# Minibinder variants against a bacterial DUF370 domain-containing protein

The target was a bacterial DUF370 domain-containing protein.

Target sequence: MMYIDLEVKTALIVHGFDENNQEIVERVQETDYVRKLISIDRIQSISKQYLLVTSSHGRMMYWEYNCSIDELKQLLHRNSLMIN

Starting binder: NMTEEDRILKKYLKIEMKILDEMISKLKKILKVLKKAGDKKNYRKILRIAYKLEDQYDDYEAIVNLLQ

Predicted starting complex, target first:
């Protein structure tokens, strides 16, 4: 399983769905980046602003990341070519 | 390639992950009760607590997988 090491802070949490099948979204205003090991298999999408990740328990999170999208793409490319 | 210290750490983290998973399961049962009762405020609070436990679980899982 391939991981990247990235500084992130949570912007939005998608907790699940309510009784009307609408997403239960929590906006989070985290102040500090934290370093995380993120499984490449769990990255759903990237944008200039956000990394969309699925947790081991099916929750979705939008994380801000502390580098440019080009740097993120390079990190993903480098780690996807690594053994393990 | 694994040291004895790494083996012990991996074993400990797997025990912690099992405990976290059991706690998350119990919170999901509480969420069902709160949803049925219409208690939206506590439902959202418990969702956030479950998220924090899942986040810790994922951090431990990453370390365990890298200690292969």
């Amino acid at each position: 399983m391939m991981y990247i090491d990235l500084e992130v802070k949570t912007a939005l949490i998608v907790h699940g769905f309510d009784e009307n099948n609408q997403e239960i979204v929590e906006r989070v205003q985290e102040t500090d980046y934290v370093r995380k090991l993120i499984s490449i298999d769990r990255i759903q999408s990237i944008s200039k602003q956000y990394l969309l990740v699925t947790s081991s328990h099916g929750r979705m999170m939008y994380w801000e990341y502390n580098c440019s999208i080009d740097e993120l793409k390079q990190l993903l490319h480098r780690n996807s070519l690594m053994i393990n | 390639n694994m040291t004895e210290e790494d083996r012990i750490l991996k074993k400990y983290l797997k025990i912690e992950m099992k405990i976290l998973d059991e706690m998350i399961s119990k919170l999901k049962k509480i969420l069902k009760v709160l949803k049925k009762a219409g208690d939206k405020k506590n439902y959202r609070k418990i969702l956030r607590i479950a998220y924090k436990l899942e986040d810790q679980y994922d951090d431990y899982e990453a370390i365990v997988n890298l200690l292969q």

All structures, and all effects on binding judged from them, were computed rather than measured.

## The second helix and the target's charged residues

The first variant changed D to L at position 55, D to N at 58, D to Y at 59 and N to S at 65. Binder D55 and D59 had formed salt bridges with target K36, D58 had engaged target R42 and S56, and N65 had hydrogen-bonded to target Y3. This binder was predicted to be a much weaker hit than the starting design. It could not be placed reliably, plausibly because the acids facing K36 and R42 were gone.

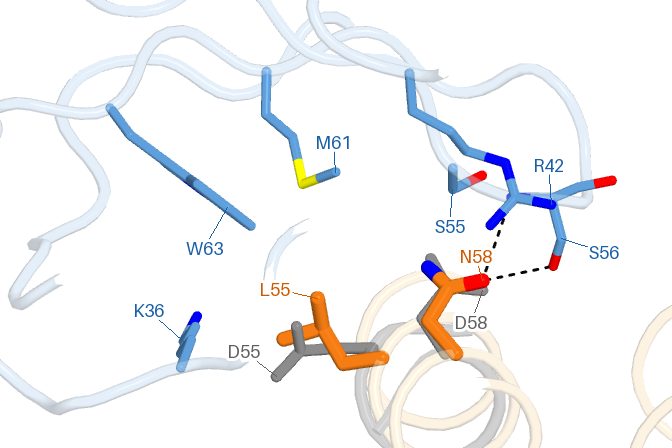
D to N at 58 and D to L at 55 near target K36, R42 and S56, with old side chains gray, new ones orange and target residues blue. The close-ups each come from a single predicted structure, whose polar contacts are dashed; the discussion ignores those that don't recur across predictions.

Next came L to E at position 47, E to L at 54, D to L at 59 and E to D at 61. The leucine had rested on target H15, and the acids had paired with target R59, K36 and R42, respectively. Swapping these in was expected to leave a far weaker binder. No dependable pose emerged; lost charge pairs and an acid at a hydrophobic contact could both have contributed.

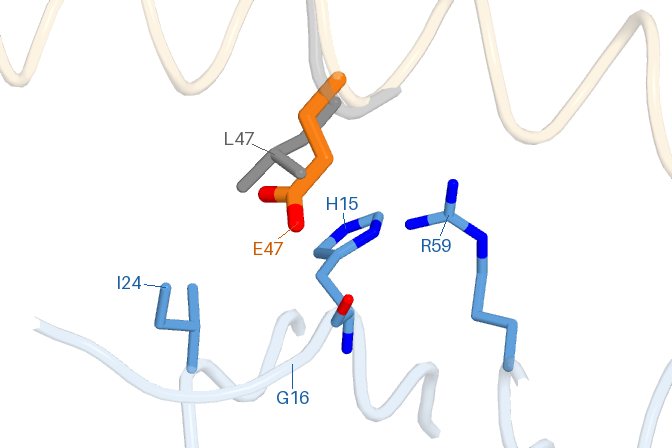
L to E at 47 near target H15 and R59, with the variant laid onto the earlier design's pose.

The third variant changed R to P at position 44, Y to P at 51, E to A at 54 and D to E at 58. Binder R44 had grazed the target, Y51 had contacted target T10, I13, R59 and M61, and the acids had paired with target R59 and R42. With these installed, the binder was modelled as greatly inferior. Its placement was uncertain, and the prolines probably disrupted the second helix.

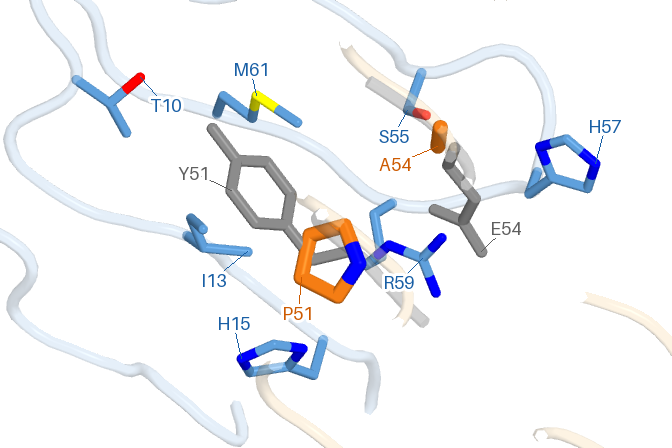
Y to P at 51 and E to A at 54 near target T10, I13, R59 and M61.

## The target's strands and H57 loop

Another variant combined K to P at position 35, R to E at 48, Y to F at 51 and L to K at 66. Binder K35 had only brushed the target, R48 had paired with target E26, Y51 had hydrogen-bonded to target T10, and L66 had lain against target Y3 and L37. Relative to the running best, the set seemed to disfavor complex formation in the model. Binder F51 kept the ring's packing without the hydrogen bond, while E48 probably repelled target E26.

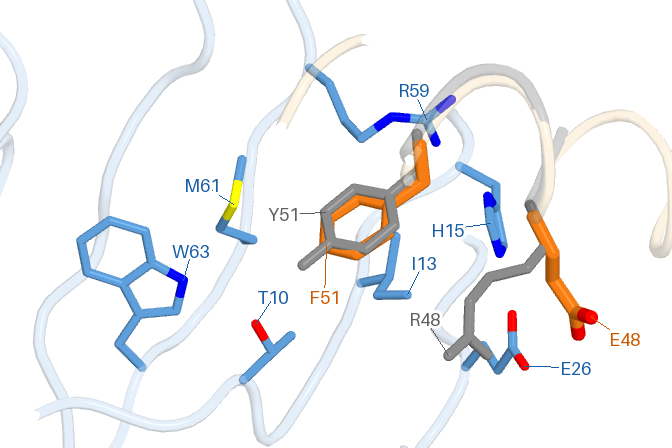
Y to F at 51 and R to E at 48 near target T10, I13, E26 and M61.

The next changed K to I at position 35, R to L at 48, E to N at 54 and L to Y at 66, again replacing the partners of target E26, R59 and the Y3/L37 patch. It was predicted to be a weaker hit than the running best. Binder N54 hydrogen-bonded to target S56 and R59, and Y66 still covered the patch, but this apparently could not offset the lost salt bridges.

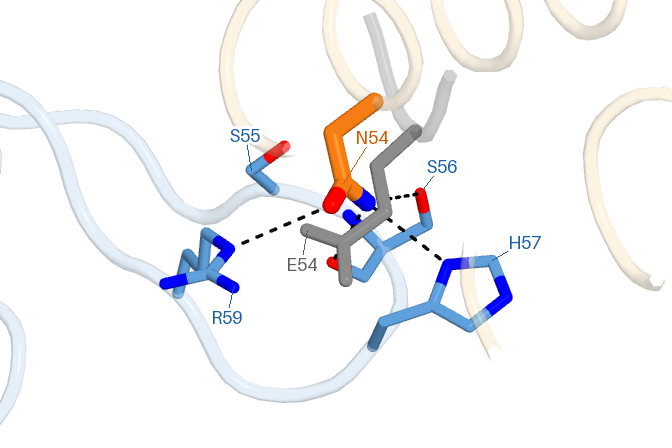
E to N at 54 near target S56, H57 and R59.

Then came L to E at position 31, Q to R at 56 and N to D at 65. Of the old residues, only N65 had a lasting contact, with target Y3. The swap was expected to leave a stronger binder, and this became the running best. Binder E31 added a salt bridge to target R59, a plausible source of the gain, while D65 preserved the hydrogen bond to Y3 and R56 made no lasting contact.

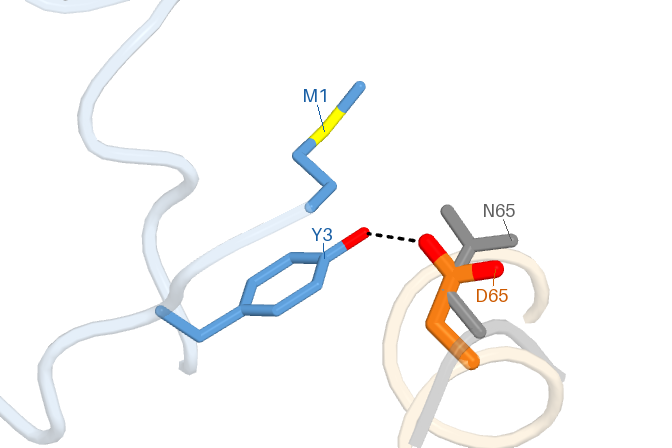
N to D at 65 near target M1 and Y3.

From that design, a variant changed E to K at position 31, K to E at 35 and L to V at 66. These had paired with target R59, skimmed the surface around target F17, and touched target L37, respectively. The binder was modelled as inferior. Its V66 reached both target Y3 and L37, so the lost salt bridge at 31 seemed the likelier cause.

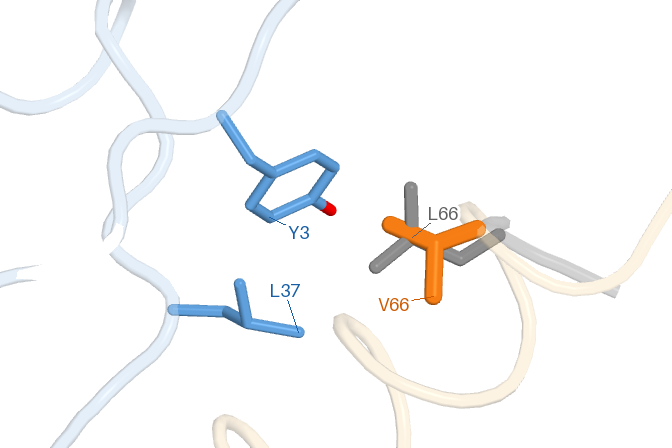
L to V at 66 near target Y3 and L37.

The following variant made R to H at position 48, E to R at 54 and D to E at 65, replacing partners of target E26, R59 and Y3. In the prediction, this strongly disfavored complex formation. Binder H48 still hydrogen-bonded to E26, but E65 lost the bond to Y3, and R54 put positive charge beside R59, probably repelling it.

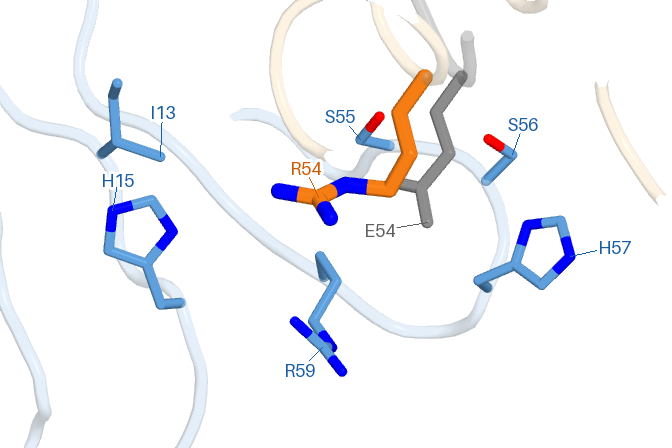
E to R at 54 near target S55, H57 and R59.

Next were I to K at position 19, E to K at 22, K to Q at 28 and D to Q at 55. The first two had no lasting contacts; binder K28 had hydrogen-bonded to the backbone of target H57, and D55 had paired with target K36. The variant was a stronger predicted hit and became the running best. Binder Q28 kept the backbone bond, while Q55 traded its salt bridge for a hydrogen bond to target T10 and packing against M61 and W63. Binder K35 and Y43 also reached target H15, so the gain may have been shared.

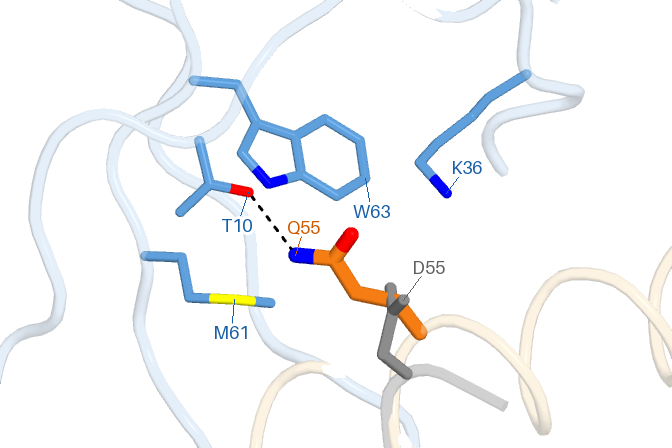
D to Q at 55 near target T10, K36, M61 and W63.

## The target's R42, Y3 and H15 surfaces

On that background came K to N at position 52, D to H at 58, D to M at 65 and L to I at 66. Binder K52 had no regular partner, D58 had engaged target R42 and S56, and D65 and L66 had contacted target Y3. The substitutions were expected to leave a much weaker binder. Its H58 kept the bonds to S56 but not the salt bridge, and M65 could not hydrogen-bond to Y3, suggesting that packing was a poor replacement for these polar contacts.

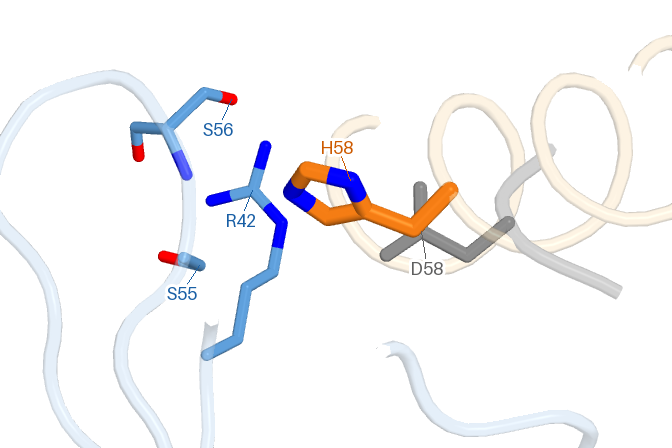
D to H at 58 near target R42, S55 and S56.

Another variant changed L to F at position 47, Y to R at 51, E to I at 54 and D to L at 65. Binder L47 and Y51 had covered the strands around target I13, while the acids had engaged target R59 and Y3. The binder was modelled as far inferior. Its R51 paired with target E30 but covered less surface than tyrosine, and I54 and L65 kept only packing, all plausible costs.

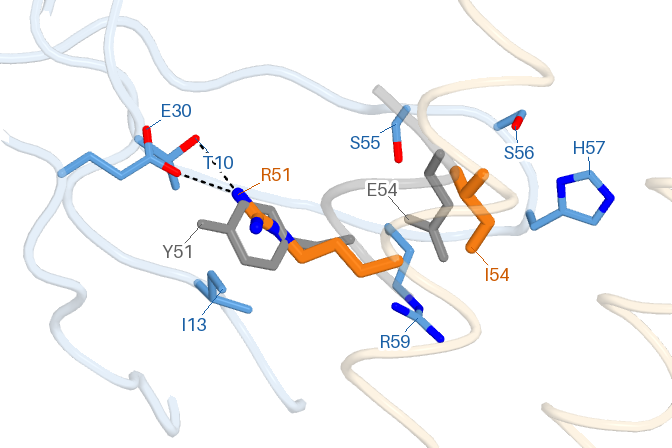
Y to R at 51 and E to I at 54 near target I13, E30 and R59.

Then came Y to M at position 43, D to S at 58, E to F at 61 and D to E at 65. The tyrosine had leaned on target H15, D58 and E61 had paired with target R42, and D65 had bonded to target Y3. The model indicated that this strongly disfavored complex formation. Binder M43 lost H15, E65 lost its hydrogen bond, and S58 and F61 only grazed the target. Leaving R42 without an acidic partner was probably costly.

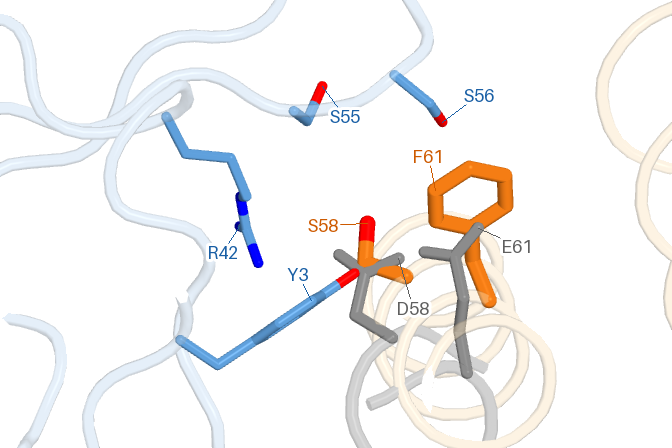
D to S at 58 and E to F at 61 near target Y3, R42 and S56.

The next variant made Q to H at position 28, K to I at 35 and L to F at 47. The first two had bonded to the target backbone at H57 and H15, and the leucine had touched target I13, H15 and E26. It was predicted to be a much weaker hit. Both backbone bonds vanished, and binder R48 and Y51 lost contact with target V28, perhaps because the bulkier F47 shifted the helix.

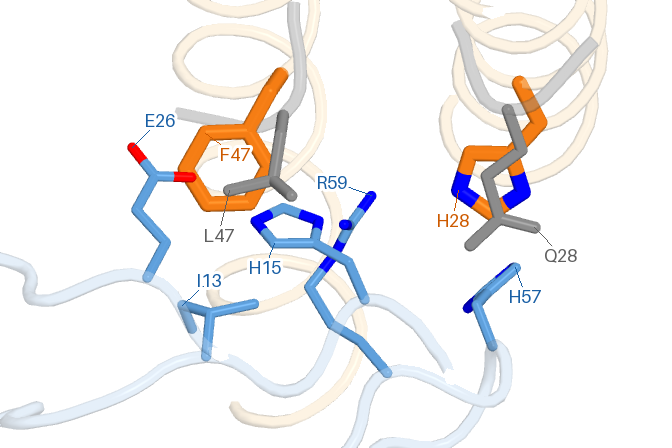
L to F at 47 and Q to H at 28 near target I13, H15 and H57.

A further variant changed N to S at position 1, K to A at 11, L to D at 20 and Y to F at 43. Only Y43 had consistently touched the target, at H15. This swap was expected to leave a stronger binder, which became the running best. Binder F43 stayed against H15, and binder K35 and Q55 gained hydrogen bonds to target H15 and K36. Other contacts were lost, however, so the interface did not clearly explain the gain.

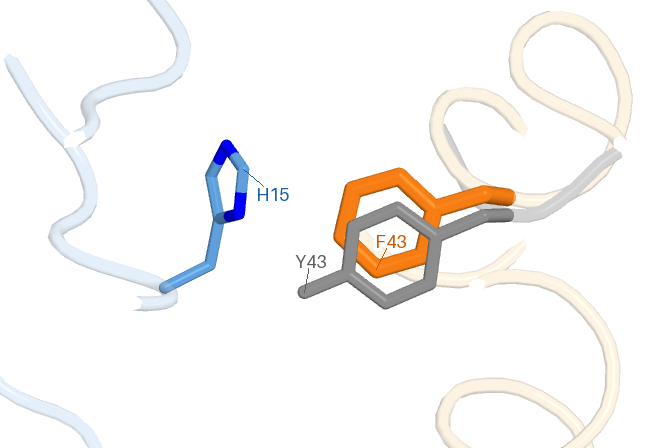
Y to F at 43 beside target H15.

## The target's K36 and neighboring strands

From there came I to L at position 24, K to T at 35, D to Y at 59 and L to I at 66. These had contacted target H57, H15, K36 and the Y3/L37 patch, respectively. The binder was modelled as inferior. Its L24 and I66 kept their packing, pointing instead to the hydrogen bonds lost at 35 and the salt bridge lost at 59.

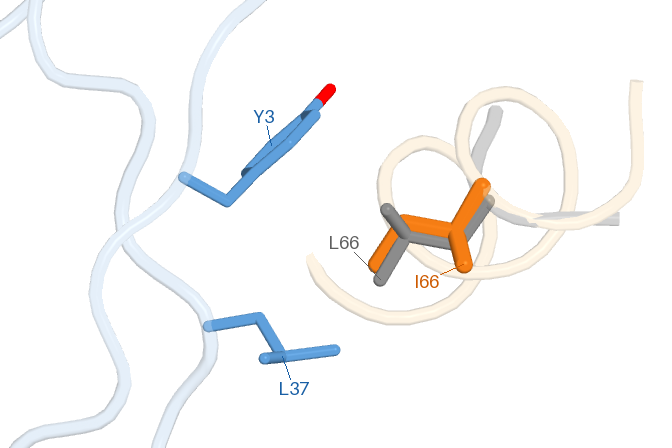
L to I at 66 near target Y3 and L37.

Another variant made M to I at position 23, L to V at 47, E to I at 54 and Q to S at 55. Binder M23 had no lasting contact, L47 had touched target I13, H15 and E26, E54 had paired with target R59, and Q55 had reached target T10, K36 and M61. The set seemed to disfavor the modelled complex. The shorter V47 and S55 reached fewer partners and I54 could form no salt bridge, any of which may have mattered.

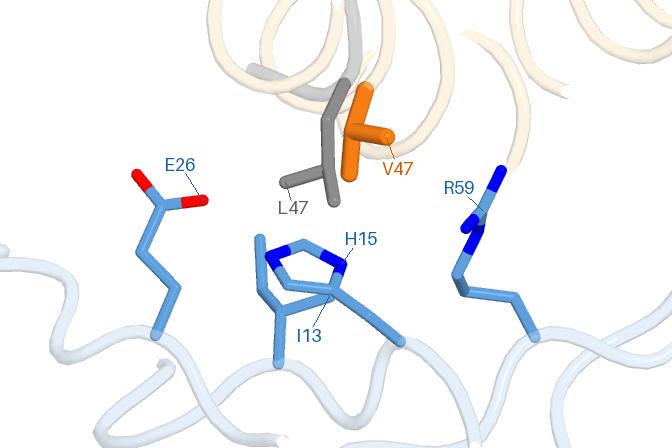
L to V at 47 near target I13, H15 and E26.

Then came Q to E at position 28, Q to D at 55 and E to L at 61, whose old side chains had engaged target H57, T10/K36/M61 and R42, respectively. The variant was predicted to be a comparable hit and was not carried forward. Those contacts were lost, and binder D55 sat near the like-charged target E30. A new salt bridge from binder K52 to E30 may have compensated, and binder D58 remained beside target R42.

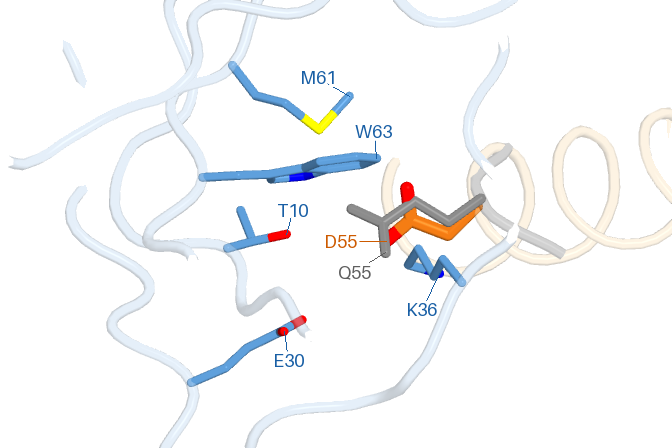
Q to D at 55 near target T10, E30 and K36.

## What the predictions favor

The best design combined the substitutions of the sixth, ninth and fourteenth variants. It was predicted to bind far better than the start, with a confidently modelled interface.

Final binder: SMTEEDRILKAYLKIEMKKDDKMISKLQKIEKVLKKAGDKKNFRKILRIAYKLEQRYDDYEAIVDLLQ

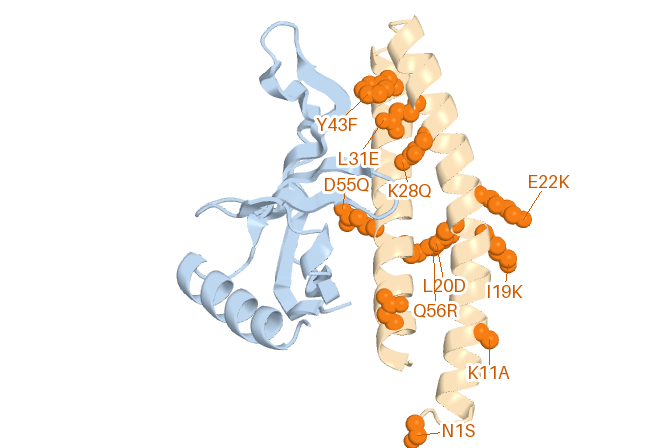
The final complex, with the target pale blue, the binder pale orange and side chains that differ from the start as orange spheres.

Because substitutions always came in groups, these preferences are inferences. The predictions favored matching the target's charges: binder E31 and E54 for target R59, D58 for R42 and S56, D59 for K36, and R48 for E26. Between these, they favored binder F43, L47 and Y51 over the strands bearing target I13 and H15, with K35 hydrogen-bonding to H15. Near target Y3 and L37, they favored aspartate or asparagine at binder position 65 and leucine at 66.

Binder positions 28, 55 and 61 looked more tolerant, although the best design had glutamine at the first two and glutamate at the last. The predictions argued against helical prolines, like charges facing target E26 or R59, resizing binder L47, and replacing binder E54 or D58, even with residues that kept some of their contacts.